A tryptophan on a β-strand was the landmark of this site on the target, a bacterial 3D domain-containing protein. The rest of the site consisted largely of loops and other strands. The binder was a 64-residue minibinder with an N-terminal loop followed by two helices. All structures and outcomes described here were computed, and none was tested by experiment.

Target sequence: MKQLLAKGLLVLASFATFSTASAQFSDLIGTFRNTNYYVVLESDYASDPIDTVIRTMSGKVLAEVPSRFRAAMDIEGTGRLRDGRTVNYAGRINGEIRYWVVSSEWGLGVGSCPLIPFKSIAVDPKKIALGSIVQIDETIGMVLPDGSIHDGIWRAEDVGGAIKQDRVDLFIGLRRNSEYLVQQGIRNMKPLTIRLIAPPSPGSCVEHLMTFDDEQDSE

Starting binder sequence: SYVDLSEETLEELIKYYKDFLKEYIKNSIIVAKHPDKSHKALGEAPIASFALVIIKAEIERRLS

The first variant changed binder Glu8 to Arg and Lys56 to Arg. Glu8, in the N-terminal loop, had hydrogen-bonded to target Ser58, while Lys56, in helix 2, had no consistent partner. The pair was strongly disfavored by the calculation, and the starting design remained the running best. The variant could not be placed reliably on the target. Reversing the charge at position 8, near target Lys60, may have been responsible, but the two substitutions were not separated.

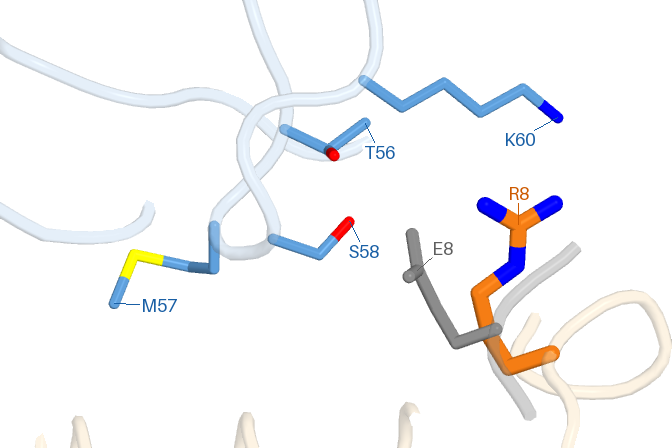
Glu8 to Arg beside target Thr56, Met57, Ser58 and Lys60, with the old side chain in gray, the new one in orange and target residues in blue. Throughout, dashed lines are the polar contacts of just the one model drawn; the discussion ignores those that don't recur across predictions.

Binder Tyr2 was changed to Phe. This loop residue had rested against target Ser104, Leu108 and Pro114, with its backbone hydrogen-bonded to Ser103. Computed binding was essentially unchanged, and the substitution was not kept. Phe2 made the same contacts, suggesting that the hydroxyl added little. Elsewhere, binder Tyr16 lost its hydrogen bond to the backbone of target Ser58.

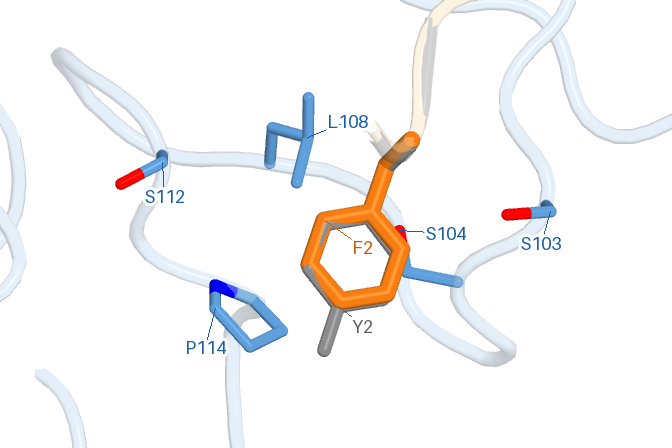
Tyr2 to Phe, with target Ser103, Ser104, Leu108 and Pro114.

In helix 1, Glu12 to Arg was combined with Tyr24 to Leu. Glu12 had formed a salt bridge with target Lys60, and Tyr24 had grazed target Phe212, Asp213 and Gln216. This variant came out far behind in the prediction and was dropped. No dependable binding geometry emerged. Turning a salt bridge into a pair of positive charges was a plausible cause, although the loss of the tyrosine could also have contributed.

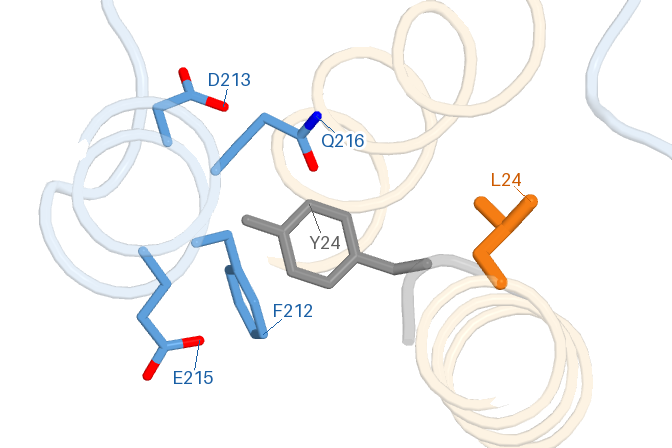
Tyr24 to Leu, superimposed on the starting design's pose, near target Phe212, Asp213, Glu215 and Gln216.

Also in helix 1, Tyr16 was changed to Gly. The tyrosine had lain against target Met57 and Ser58, hydrogen-bonding to both the side chain and the backbone of the serine. The substitution was predicted to improve binding greatly, and the variant became the running best. Gly16 only brushed those residues, but binder Glu8 and Leu13 now packed against target Met57, and binder Glu12 against target Lys60. The bulky ring had probably held its neighbors away from this target loop, a cost that outweighed its own hydrogen bonds.

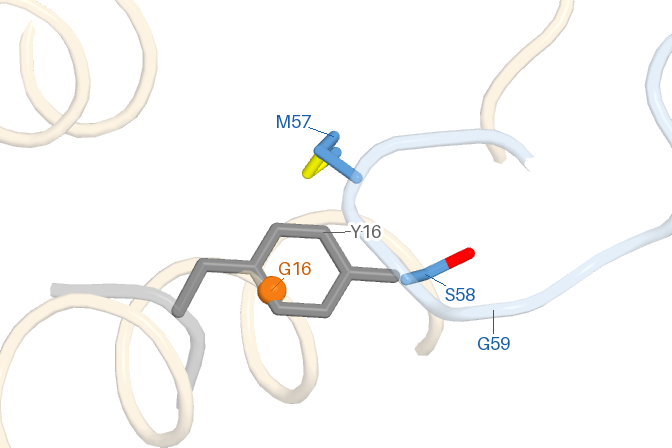
Tyr16 to Gly, with target Met57, Ser58 and Gly59.

The next substitution was Gly43 to Val, at a helix 2 position with no lasting target contact. Computed binding went up, and Val43 joined Gly16 in the running best. The valine sat against target Val159 and Gly160. Binder His39 gained a hydrogen bond to the Gly160 backbone and contact with Gly161, and the backbone of binder Pro35 bonded to target Lys126. In helix 1, Lys15 lost a hydrogen bond to target Ser58, and Asp19 a salt bridge to target Arg98. The likely benefit was that a small hydrophobic side chain filled a gap and seated helix 2 against the glycine-rich target loop.

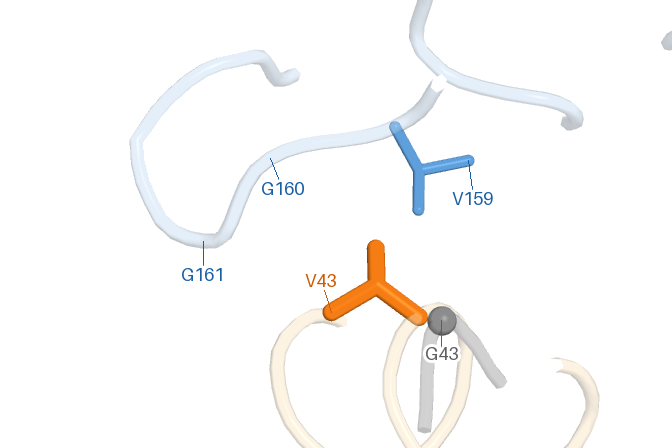
Gly43 to Val, with target Val159, Gly160 and Gly161.

Glu7 to Asp shortened a binder loop residue whose backbone had hydrogen-bonded to target Lys60. The calculation had no clear preference, so Glu7 stayed. Asp7 kept the bond, as expected for a main-chain interaction. Farther away, binder Glu44 lost its contacts with target Arg92, and binder Lys15 approached the like-charged target Arg98, without evident net cost.

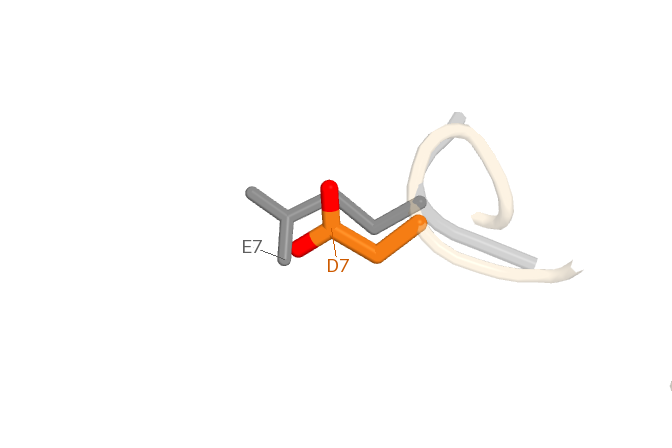
Glu7 to Asp, with no target residue near enough to be shown.

In helix 2, Ile47, which had packed against target Tyr89, was changed to Val. The variant came out level in the prediction and was set aside. Val47 still reached the tyrosine, although binder Phe50 lost contact with target Leu209. Either branched hydrophobic side chain appeared sufficient here.

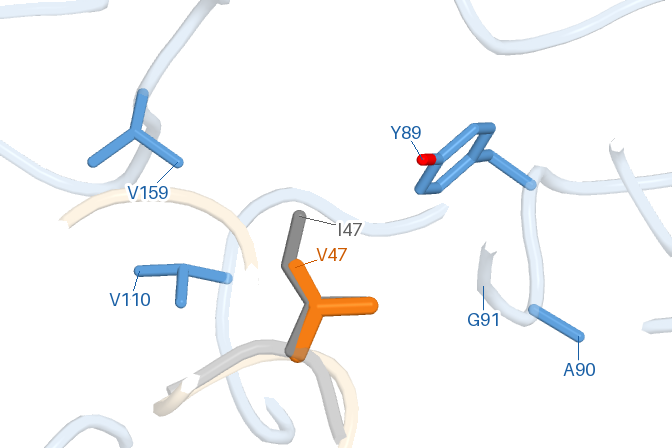
Ile47 to Val, with target Tyr89, Val110 and Val159.

Ile54 to Met altered a helix 2 residue that had leaned on Trp100, the target's landmark tryptophan. Expected affinity hardly moved, and Ile54 was retained. Methionine also packed against the indole, which probably made it an adequate hydrophobic replacement, even though binder Ile55 drew away from Trp100 and binder Glu44 from target Arg92.

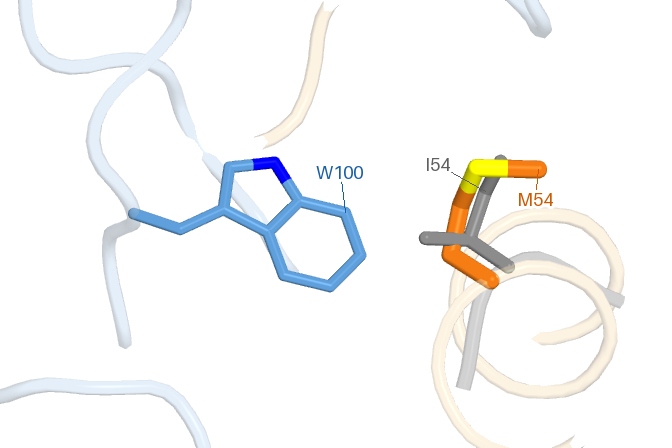
Ile54 to Met beside target Trp100.

Back in the N-terminal loop, Asp4 was changed to Asn. Asp4 had packed against target Val101 and shared a backbone-to-backbone hydrogen bond with it. The substitution was neutral in the calculation and was not carried forward. Asn4 preserved both interactions, so the negative charge seemed unimportant to this pairing with the target strand.

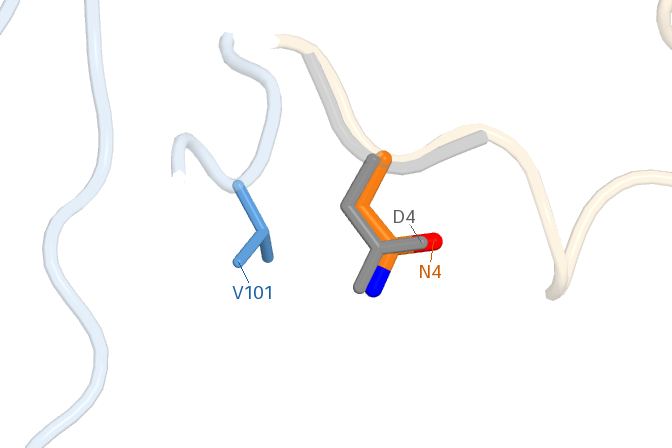
Asp4 to Asn beside target Val101.

Phe20 to Thr, in helix 1, was paired with Pro46 to Ile, in helix 2. Phe20 had covered target Met57, Ala90, Gly91 and Ile93, whereas Pro46 had only skimmed target Val110 and Leu209. The pair was expected to enhance affinity, and both substitutions entered the running best. Thr20 touched only Met57, and Ile46 reached target Pro125. Binder Lys40 gained contact with target Gly161, and binder Phe50 left Trp100 and picked up target Val110 and Val206. Binder Glu8 and Leu13 no longer packed against Met57. Removing a proline may have regularized helix 2, and a smaller residue at position 20 may have let the binder settle differently, but neither substitution could be credited alone.

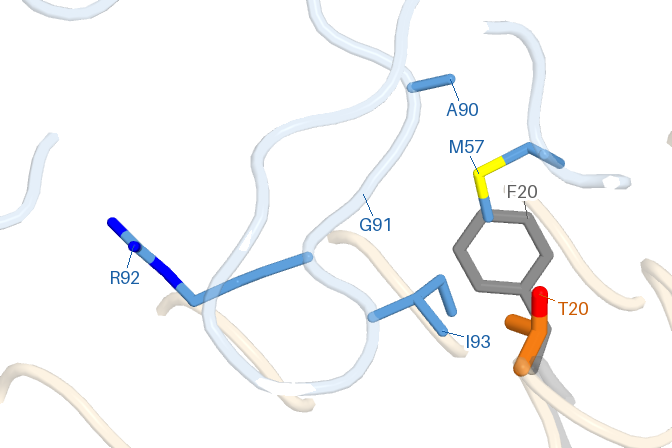
Phe20 to Thr, with target Met57, Ala90, Gly91, Arg92 and Ile93.

Binder Glu8 was then changed to Ser. In the running best, this loop glutamate had packed against target Thr56, hydrogen-bonded to Thr56 and Ser58, and formed a salt bridge with Lys60. Computed binding held steady, and Glu8 was kept. Ser8 had no persistent partner, and packing was also lost between binder Leu5 and target Trp100 and between binder Glu12 and target Lys60. The contacts did not explain why these losses cost so little. If position 8 had contributed to the earlier setback with arginine, the added charge or bulk was a likelier cause than the missing glutamate.

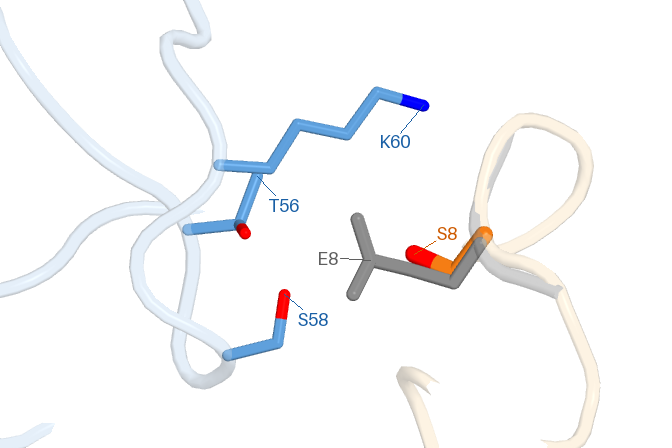
Glu8 to Ser, with target Thr56, Ser58 and Lys60.

Phe50 to Val removed a helix 2 ring that had nestled among target Val110, Gly111, Val206 and Leu209. The prediction placed the variant alongside the running best, which did not change. Val50 retained Gly111 and Leu209, and binder Leu42 and Ile46 gained contact with target Phe212. Those gains may have offset the packing lost by binder Leu5, Ile46 and Leu52 against target Trp100, Pro125 and Met210, respectively.

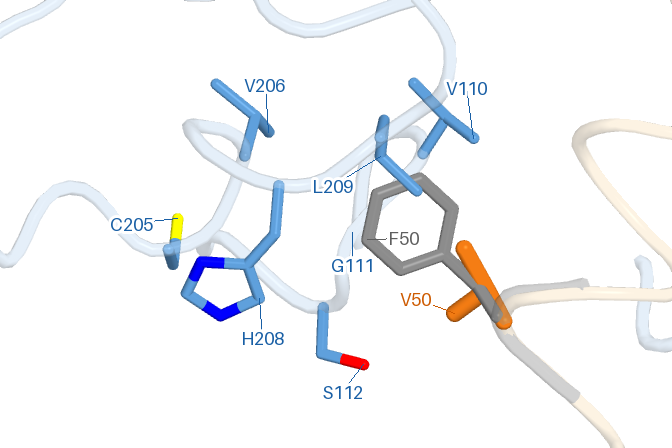
Phe50 to Val, with target Val110, Gly111, Val206 and Leu209.

Phe50 to Asn put a polar side chain into the same largely nonpolar patch. It was neither favored nor disfavored by the calculation, and Phe50 stayed. Asn50 lay against target Gly111 and Leu209 and hydrogen-bonded to Ser112, His208 and the backbone of Val110. Binder Leu5, Ile46 and Leu52 lost the same contacts as with valine. The patch apparently offered polar partners as well as hydrophobic surface, and did not require an aromatic ring.

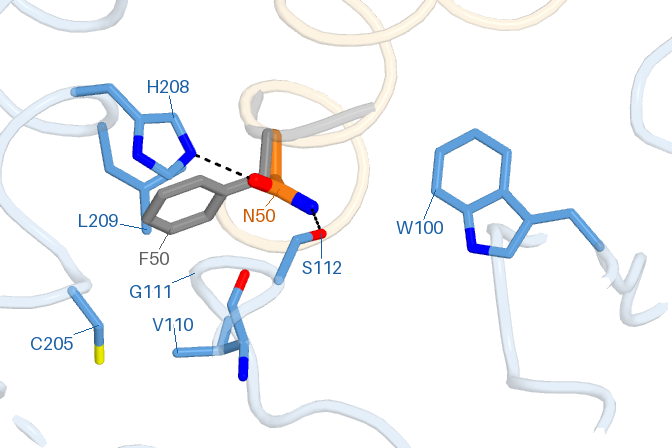
Phe50 to Asn, with target Val110, Gly111, Ser112, His208 and Leu209.

Glu44, in helix 2, was changed to Tyr. The glutamate had hydrogen-bonded to target Tyr89 and had lain along target Arg92, forming a salt bridge with it. Predicted affinity stayed about the same, and the variant was not adopted. Tyr44 kept only the packing against Arg92, while binder Val43 gained target Gly161 and binder Ala45 gained target Phe212. Either the added packing compensated or the polar interactions had been worth little.

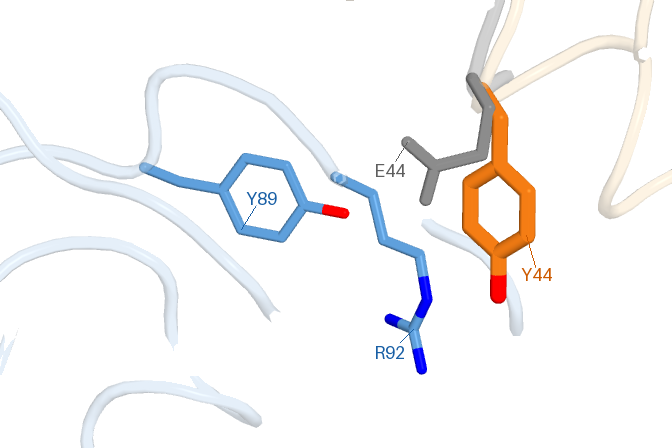
Glu44 to Tyr, with target Tyr89 and Arg92.

Glu44 to Gln neutralized that same partner of target Tyr89 and Arg92 while preserving its size. The calculation again gave a near tie, leaving Glu44 in place. Gln44 made only glancing contact with Arg92. Binder Glu8 lost its salt bridge to target Lys60, and binder Leu52 its contact with target Met210. Together, the variants at position 44 suggested that the Arg92 salt bridge contributed little, as is common when water competes for charged groups.

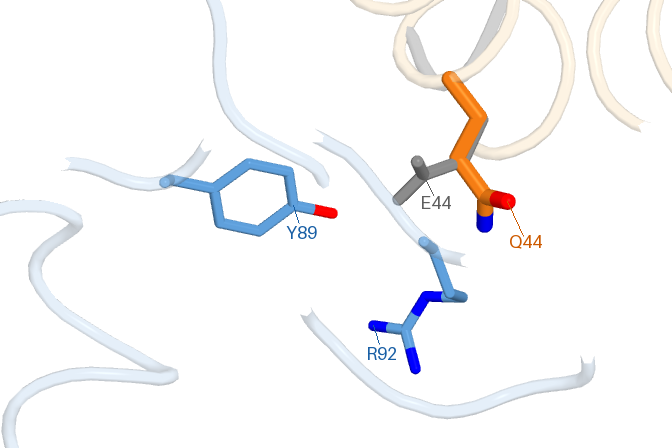
Glu44 to Gln, with target Tyr89 and Arg92.

Ser28 to Ala removed the hydroxyl from a helix 1 residue that had touched target Phe212. No appreciable effect on binding was predicted, and the serine was retained. Ala28 made no regular contact with the target, which implied that the original interaction had been peripheral.

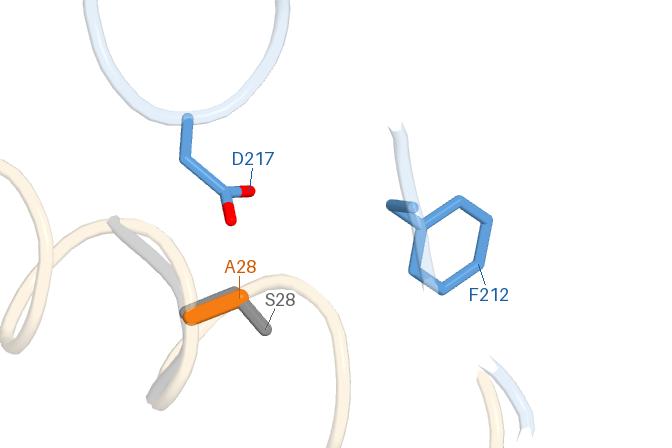
Ser28 to Ala, with target Phe212 and Asp217.

Leu5 to Thr, in the N-terminal loop, was combined with Ile54 to Gln, in helix 2. Both original side chains had packed against target Trp100. The variant came out roughly even in the prediction, and neither substitution was kept. Thr5 scarcely reached the tryptophan, but Gln54 still lay against it and binder Phe50 regained contact with it. Binder Glu8 lost its salt bridge to target Lys60, and binder Ile46 and Ile47 parted from target Pro125 and Val159, respectively. Coverage of the indole seemed to be shared widely enough to absorb these more polar side chains.

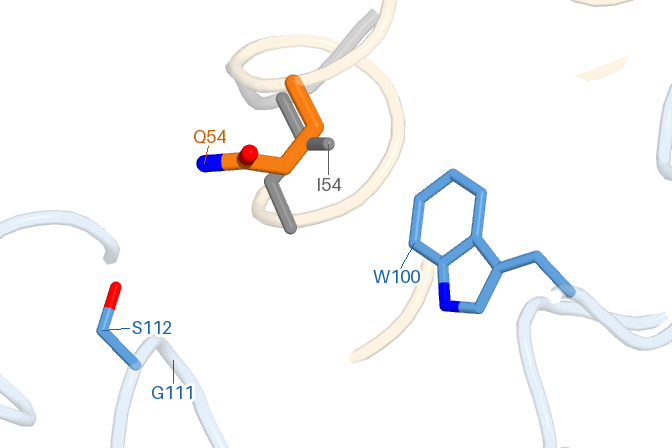
Ile54 to Gln, with target Trp100, Gly111 and Ser112.

The best design overall carried Tyr16 to Gly, Phe20 to Thr, Gly43 to Val and Pro46 to Ile. It came out far ahead of the starting design in the prediction, and its interface was modelled with confidence.

Final binder sequence: SYVDLSEETLEELIKGYKDTLKEYIKNSIIVAKHPDKSHKALVEAIIASFALVIIKAEIERRLS

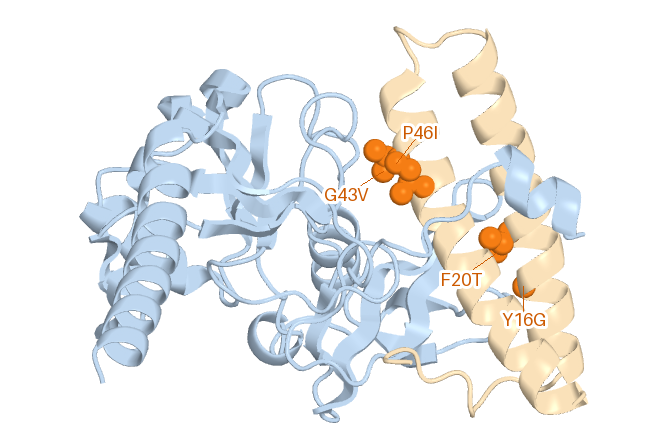
The final complex, with the target in pale blue, the binder in pale orange and the side chains that differ from the start as orange spheres.

Taken together, the predictions favored a binder whose N-terminal backbone, at positions 2 and 4, paired with target Ser103 and Val101, and whose nonpolar residues at 3, 5, 51, 54 and 55 shared the covering of target Trp100. Along helix 1, they strongly favored glycine over tyrosine at position 16, facing target Met57 and Ser58. Along helix 2, they favored a small hydrophobic residue at 43 against target Val159 and Gly160, with binder His39 bonding to the same loop, and accepted either Ile or Val at 47 against target Tyr89. Thr20 and Ile46 were favored as a pair. Positions 28, 44 and 50 tolerated every replacement tried, even when contacts were lost. The features to avoid were a bulky ring at 16, an unfilled gap at 43 and, probably, positive charge at 8 or 12 near target Lys60, although each of those arginines was examined only alongside another substitution.